The starting design was an 81-residue helical minibinder that had no reliably predicted position on its target, a DUF985 domain-containing protein. Binding was never measured, and all structures and effects described here were computed.

Target sequence: MHPKAHRLIDEFRLQPHPEGGWYRETYRSPDRVTTARGTVRSATTSIYFLLTSDRFSAFHRLESDETWHFYRGDDVTVELIAPSGIHEARRLGAAEMLQTTIPGATYFAAHVDAPDGYALVGCDVAPGFEFADFQLTTRSMLTAAYPQYGPLIARYTR

Starting binder: NAERIRELVAEVKAIKESGERSPAVGGEMPALFAEIQRLLNERIEASGAVVTEEQMALNKRMLDLLDEGDEEAFNRILAAQ

Predicted complex (target, then binder):
Amino acid sequence: MHPKAHRLIDEFRLQPHPEGGWYRETYRSPDRVTTARGTVRSATTSIYFLLTSDRFSAFHRLESDETWHFYRGDDVTVELIAPSGIHEARRLGAAEMLQTTIPGATYFAAHVDAPDGYALVGCDVAPGFEFADFQLTTRSMLTAAYPQYGPLIARYTR
Amino acid sequence: NAERIRELVAEVKAIKESGERSPAVGGEMPALFAEIQRLLNERIEASGAVVTEEQMALNKRMLDLLDEGDEEAFNRILAAQ
Repeated sequence: MHPKAHRLIDEFRLQPHPEGGWYRETYRSPDRVTTARGTVRSATTSIYFLLTSDRFSAFHRLESDETWHFYRGDDVTVELIAPSGIHEARRLGAAEMLQTTIPGATYFAAHVDAPDGYALVGCDVAPGFEFADFQLTTRSMLTAAYPQYGPLIARYTR
Repeated sequence: NAERIRELVAEVKAIKESGERSPAVGGEMPALFAEIQRLLNERIEASGAVVTEEQMALNKRMLDLLDEGDEEAFNRILAAQ
């Protein structure tokens, strides 16, 4: 693990995330909203999220929109597969995009571009995040649904 | 491993009854939800099937029931699989 990543984990009191990487919730709105699906959620939630080159964020899907904000480190590539099946790559970094929003119901994954690096980002989810909304995919499911993206899927599934 | 899934569901219920927040707050809850999802998918794949969008939607409904504290409804759906 990158030496600066160890310091950031300690400094920001980060813990492991099931998708990969490290996180800590920094804000959860006391305001409650009813989503379009009829569920009740916080109006918004925010986290720090840390990723290192020896990890990746595995393909997953949320019901809500998630906005990524680049804070520091190396560039991050976010891979998106829209509900339509269209694949897109977005690159965050100091000289790249500083923020991007992943719409709800999008499968997405991420990695740090540098071979020995790290990145610290903020992730805002609105309506707010619950792990009940967080869906990890399987390699077999994604490969069956999107056979044209076999190598991409293999890279970002366990 | 329906029995293992039921054990994890009972752990989630116990944590929620103790007053601990949902997985987004931290603690054991994120790992429990992730493991339940993994086992649900593993059962489907072990039968020779592929996890479909329909199965993902059913899994999401089951996770919503768990988040709402409705262990009984969760287990009824699990038993029907």

Each mutant was compared with the template, the best design up to that point. The first, Phe33Lys/Glu45Arg, decreased predicted affinity. Both mutations added positive charge to binder helix 2, but neither design docked convincingly, so no contact could explain the difference.

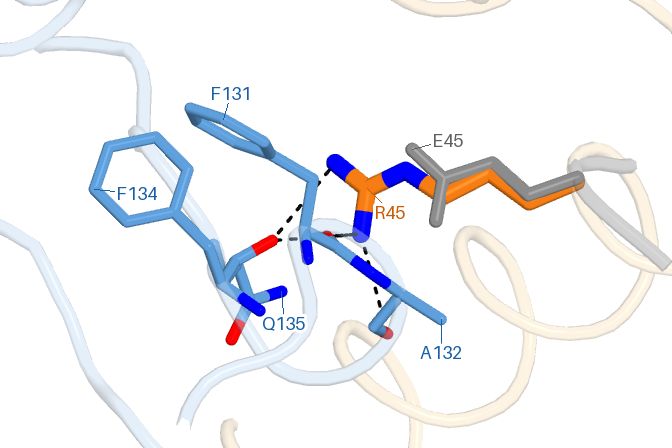
Glu45Arg near target Phe131, Ala132, Phe134 and Gln135, with the old binder laid onto the new pose (old side chain gray, new orange, target residues blue). Dashes in these pictures mark polar contacts in a single prediction; the text follows the consensus of the predictions, so the two can differ.

Gly26Gln/Ala31Gln made the design a better predicted binder and became the template. A defined pose appeared, in which Gln26 made a backbone hydrogen bond to target Tyr23 and Gln31 lay against target Pro18. Replacing a flexible glycine may have steadied helix 2, although the two contributions could not be separated.

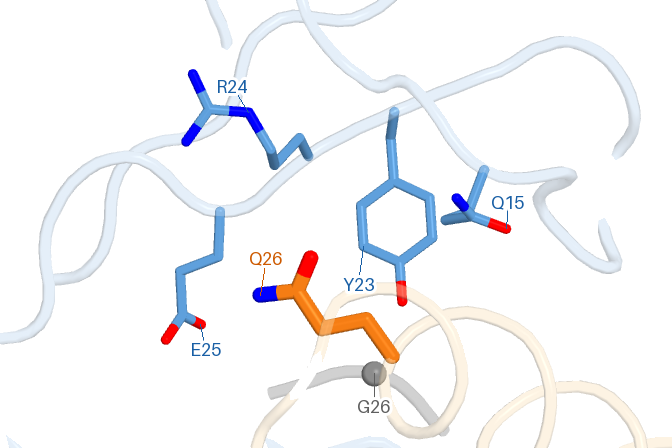
Gly26Gln with target Gln15, Tyr23, Arg24 and Glu25.

With Gln37His/Glu53Val in place, predicted binding fell and the pose became uncertain. Gln37, in helix 2, had hydrogen-bonded to the backbone of target Phe134 and Leu136. Glu53, in helix 3, had formed a salt bridge with target Arg61, hydrogen-bonded to Tyr107 and touched Met141. Valine could supply neither polar bond, and histidine may have lacked glutamine's reach.

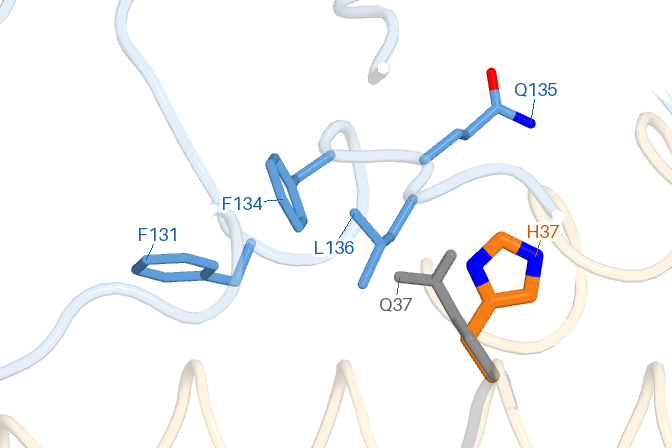
Gln37His laid onto the template's pose, with target Phe131, Phe134, Gln135 and Leu136.

Pro23His seemed to do little to predicted binding, and the template was retained. Near the start of helix 2, proline had only grazed target Gln15. Histidine lay against target Arg13 and Gln15, hydrogen-bonding to the backbone of the first and also to the second. These added bonds perhaps only replaced ones made with water.

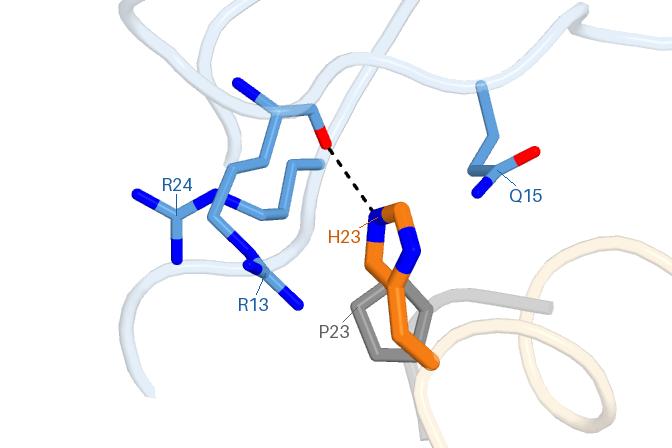
Pro23His with target Arg13, Gln15 and Arg24.

Following Gln26Lys/Ala34Gly, predicted affinity decreased and docking was unresolved. Glycine removed the methyl group that had rested on target Pro18 and may have loosened helix 2. Lysine replaced the residue bonded to target Tyr23, possibly bringing an unwelcome charge near target Arg24.

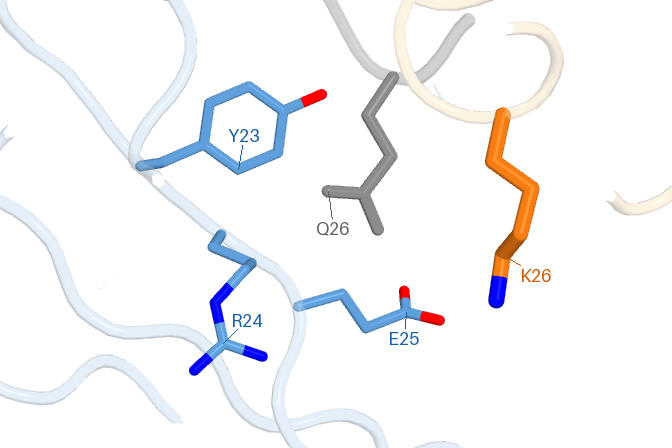
Gln26Lys with target Tyr23, Arg24 and Glu25.

Relative to the template, Gln31Ile/Phe33Glu was a much poorer predicted binder, with no dependable pose. Phe33 had packed against target Phe131 and Ala132, a nonpolar patch that probably suited a carboxylate badly. Isoleucine also put a branched side chain where Gln31 had met target Pro18.

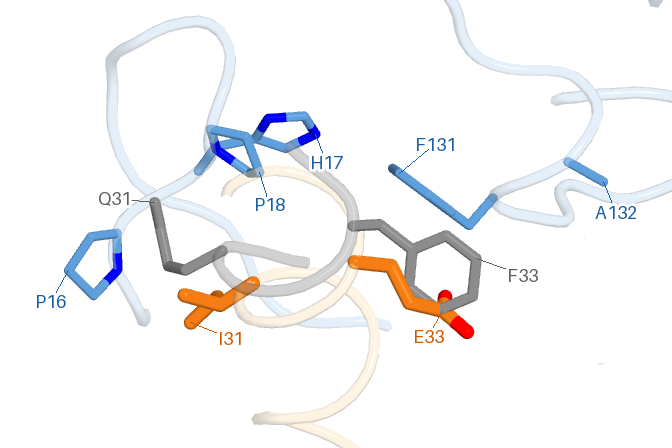
Gln31Ile/Phe33Glu with target Pro16, His17, Pro18, Phe131 and Ala132.

With Gln37Asn/Leu63Ala, modelled binding fell and the binder's placement became doubtful. Both side chains were shortened. Asparagine kept the amide but perhaps could not reach the backbone of target Phe134 and Leu136, while alanine offered less surface where Leu63, in helix 3, had covered target Ala132.

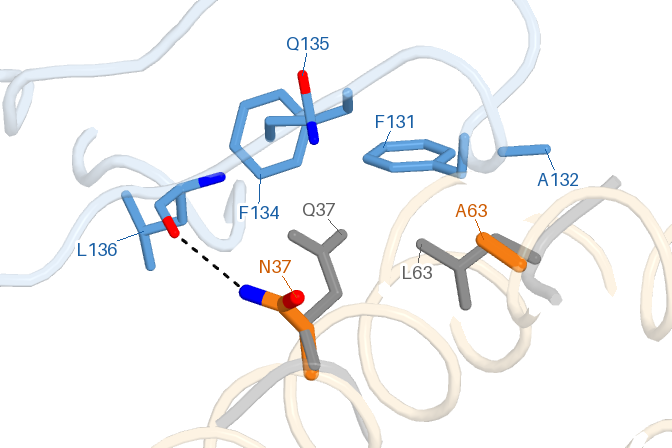
Gln37Asn/Leu63Ala with target Phe131, Ala132, Phe134, Gln135 and Leu136.

Gln26Trp/Glu53Leu seemed to hurt predicted binding, leaving no settled pose. Like valine earlier, leucine could not replace the bonds from Glu53 to target Arg61 and Tyr107. The bulk of tryptophan beside target Tyr23 may also have contributed.

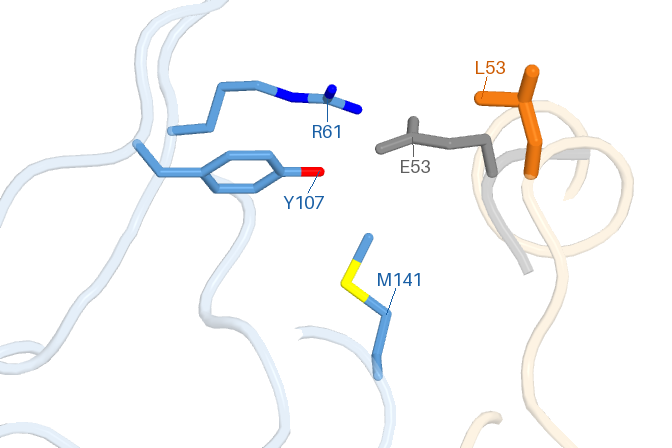
Glu53Leu laid onto the template's pose, with target Arg61, Tyr107 and Met141.

Predicted affinity following Pro30Asp/Lys60Met decreased sharply, and docking was again uncertain. Pro30, in helix 2, had sat against target Pro18, Tyr23 and Phe131, where a charge would probably be costly to bury. Lys60, in helix 3, had formed a salt bridge with target Asp133 and also touched Glu63 and Ala132. Methionine kept a long side chain but lost the charge.

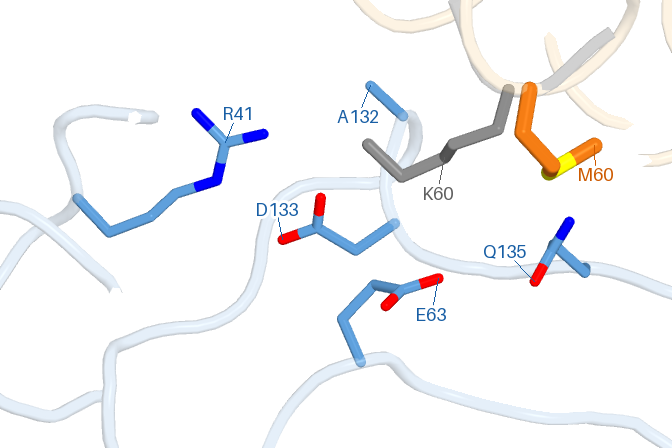
Lys60Met laid onto the template's pose, with target Arg41, Glu63, Ala132, Asp133 and Gln135.

Gln26Asp/Lys60Gln made the design a poorer predicted binder that could not be placed reliably. Glutamine would have relieved any repulsion between Lys60 and nearby target Arg41, but it also gave up the salt bridge to target Asp133. Aspartate, generally a weak helix former, may have added to the cost.

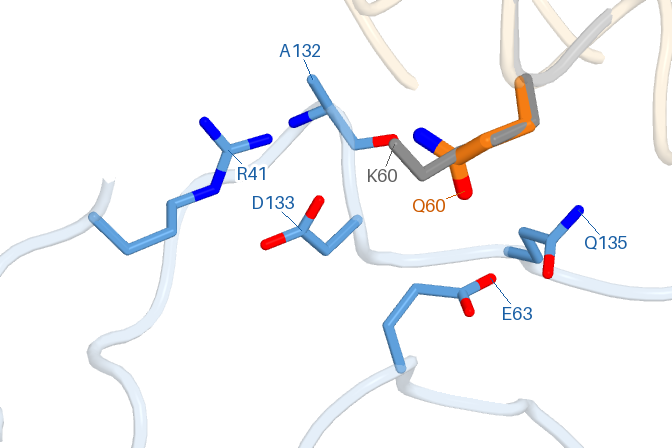
Lys60Gln laid onto the template's pose, with target Arg41, Glu63, Ala132, Asp133 and Gln135.

With Glu45Met/Leu63Gln in place, predicted binding fell steeply and no clear pose remained. Glu45, late in helix 2, had hydrogen-bonded to target Ser140, and Leu63 had supplied nonpolar contact with target Ala132. Each replacement reversed the polarity of its site, so either could have been responsible.

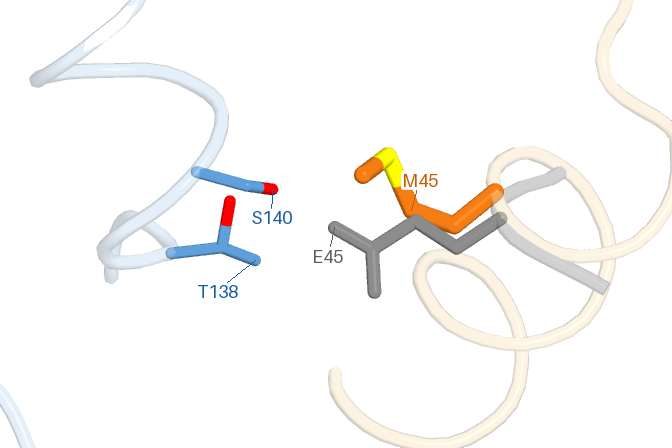
Glu45Met laid onto the template's pose, with target Thr138 and Ser140.

Glu68Ala seemed to help predicted binding and was carried into the template. Neither residue at this helix 3 position made lasting contact with the target. Elsewhere, Glu45 gained packing against target Thr138, and Gln26 lost its backbone bond to target Tyr23. The contacts did not clearly explain the gain; reduced repulsion within an acidic stretch of the binder was one possibility.

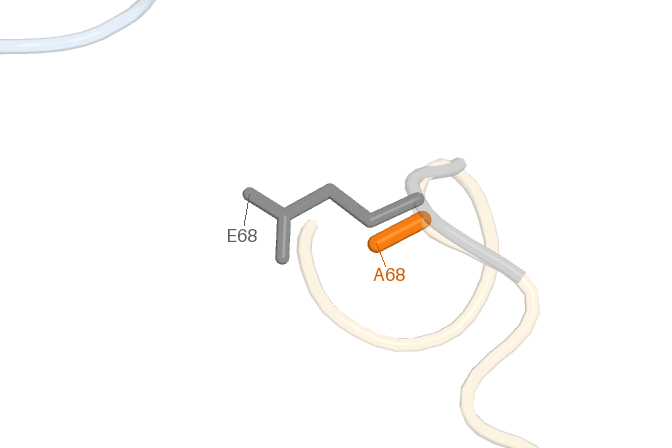
Glu68Ala, with no target residue close enough to be drawn.

Following Gln26Tyr/Ala34Leu, predicted affinity decreased and the pose lost definition. Gln26 now only brushed target Tyr23, whereas Ala34 still packed against target Pro18. Leucine may have been too large for that space, although tyrosine could also have interfered.

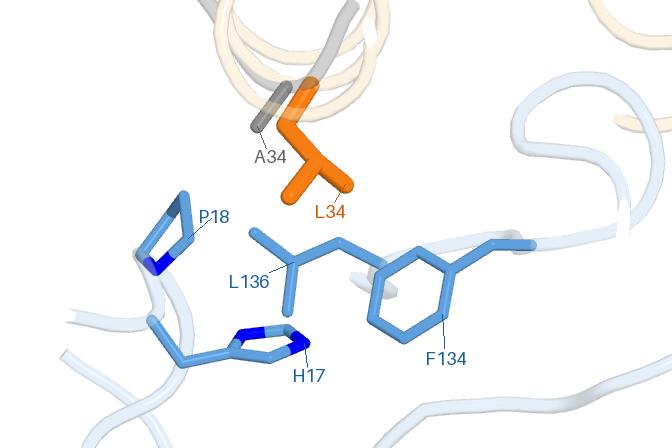
Ala34Leu with target His17, Pro18, Phe134 and Leu136.

Relative to the template, Gly27Ala/Pro30Phe was a much better predicted binder, and it became the new template. Ala27 packed against target Gln15, which glycine had scarcely reached. Pro30 had by then contacted only target Pro18 and Phe131; phenylalanine kept both and added His17, Tyr23, Phe129 and Phe134. Filling this aromatic pocket was a plausible source of the gain, but both mutations could also have stabilized helix 2.

Along that helix, Pro23 gained contact with target Arg24, Gln37 packed against target Leu136, and Arg38 formed a salt bridge with target Glu19. In helix 3, Met56 lost its backbone bond and packing with target Gln135, and Asp67 lost contact with target Ala132.

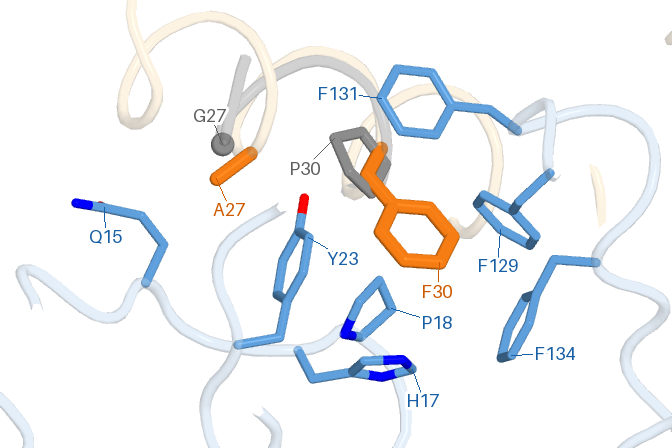
Gly27Ala/Pro30Phe with target Gln15, His17, Pro18, Tyr23, Phe129, Phe131 and Phe134.

With Phe30Asp/Arg38Lys, predicted binding fell heavily and docking became unreliable. Aspartate put a small, charged group in place of the ring filling the aromatic pocket. Lysine preserved the charge at position 38 but may not have reproduced arginine's combined contacts with the target: the Glu19 salt bridge, a hydrogen bond to the Pro18 backbone and packing against Leu136.

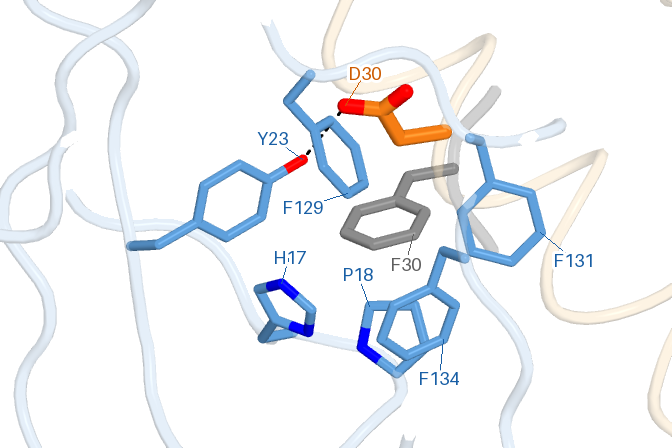
Phe30Asp with target His17, Pro18, Tyr23, Phe129, Phe131 and Phe134.

Phe30Tyr seemed to hurt predicted binding. Tyrosine touched the same pocket residues and even added a hydrogen bond to target His17, so lost contacts were not the explanation. That bond may not have repaid the cost of burying a hydroxyl in a tight, largely nonpolar site.

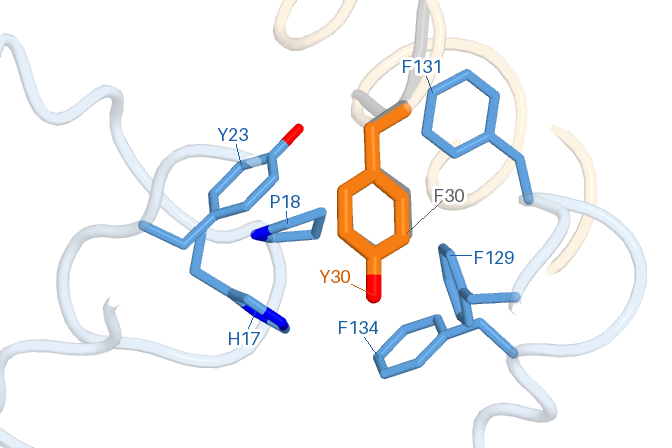
Phe30Tyr with target His17, Pro18, Tyr23, Phe129, Phe131 and Phe134.

Predicted affinity following Glu53Tyr/Met56Tyr decreased greatly, with no trustworthy pose. The first mutation removed the carboxylate that had engaged target Arg61 and Tyr107. The second put a rigid ring where flexible methionine had rested against target Met141, possibly crowding helix 3 away.

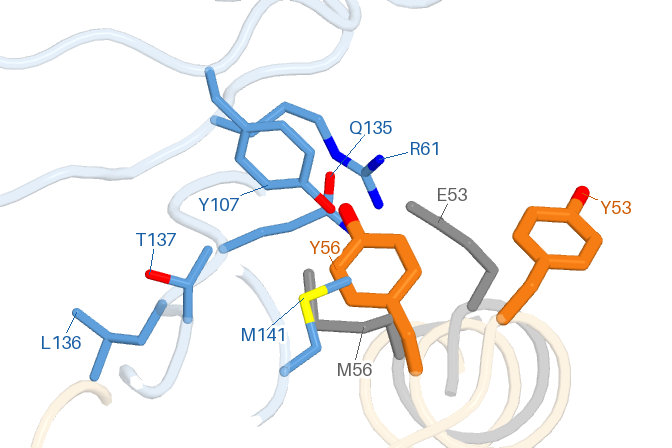
Glu53Tyr/Met56Tyr laid onto the template's pose, with target Arg61, Tyr107, Gln135, Leu136, Thr137 and Met141.

The best design overall carried Gly26Gln/Gly27Ala/Pro30Phe/Ala31Gln/Glu68Ala. It was predicted to bind far better than the starting design, through a well-defined interface built mainly from helices 2 and 3.

Final binder: NAERIRELVAEVKAIKESGERSPAVQAEMFQLFAEIQRLLNERIEASGAVVTEEQMALNKRMLDLLDAGDEEAFNRILAAQ

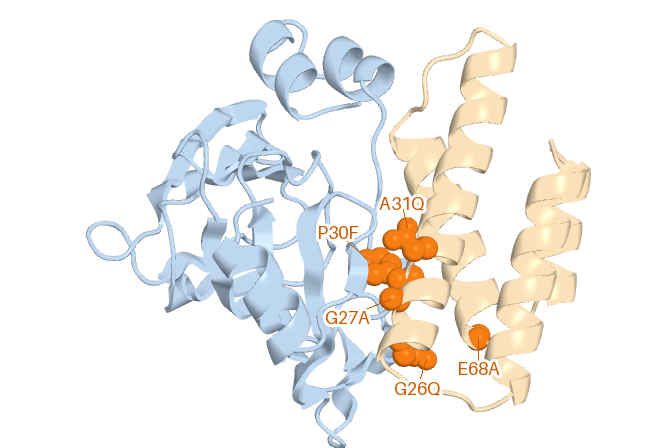
The final complex, with the target pale blue, the binder pale orange and side chains that differ from the start as orange spheres.

The predictions favored a nonpolar core on binder helix 2, with phenylalanine at position 30 in the pocket formed by target His17, Pro18, Tyr23, Phe129, Phe131 and Phe134. Around it, Met29 and Phe33 covered target Phe131, Gln31 and a small Ala34 met target Pro18, and Ala27 met target Gln15. On helix 3, nonpolar Met56 and Leu63 lay against target Met141 and Ala132, respectively.

Bordering this core, the favored polar side chains had specific partners. Gln37 reached the backbone of target Phe134 and Leu136, Arg38 paired with target Glu19, and Glu45 bonded to target Thr138 and Ser140. Glu53 engaged target Arg61 and Tyr107, Lys60 paired with target Asp133, and Asp64 with target Arg41.

Most of these preferences rested on double mutants or on contacts alone, so individual contributions remained uncertain. The predictions argued against charge at positions 30 and 33, a hydroxyl on the ring at 30, shortening or neutralizing the polar anchors, and added bulk at 34 or 56. Extra hydrogen bonds alone, at position 23 or 30, brought no predicted gain.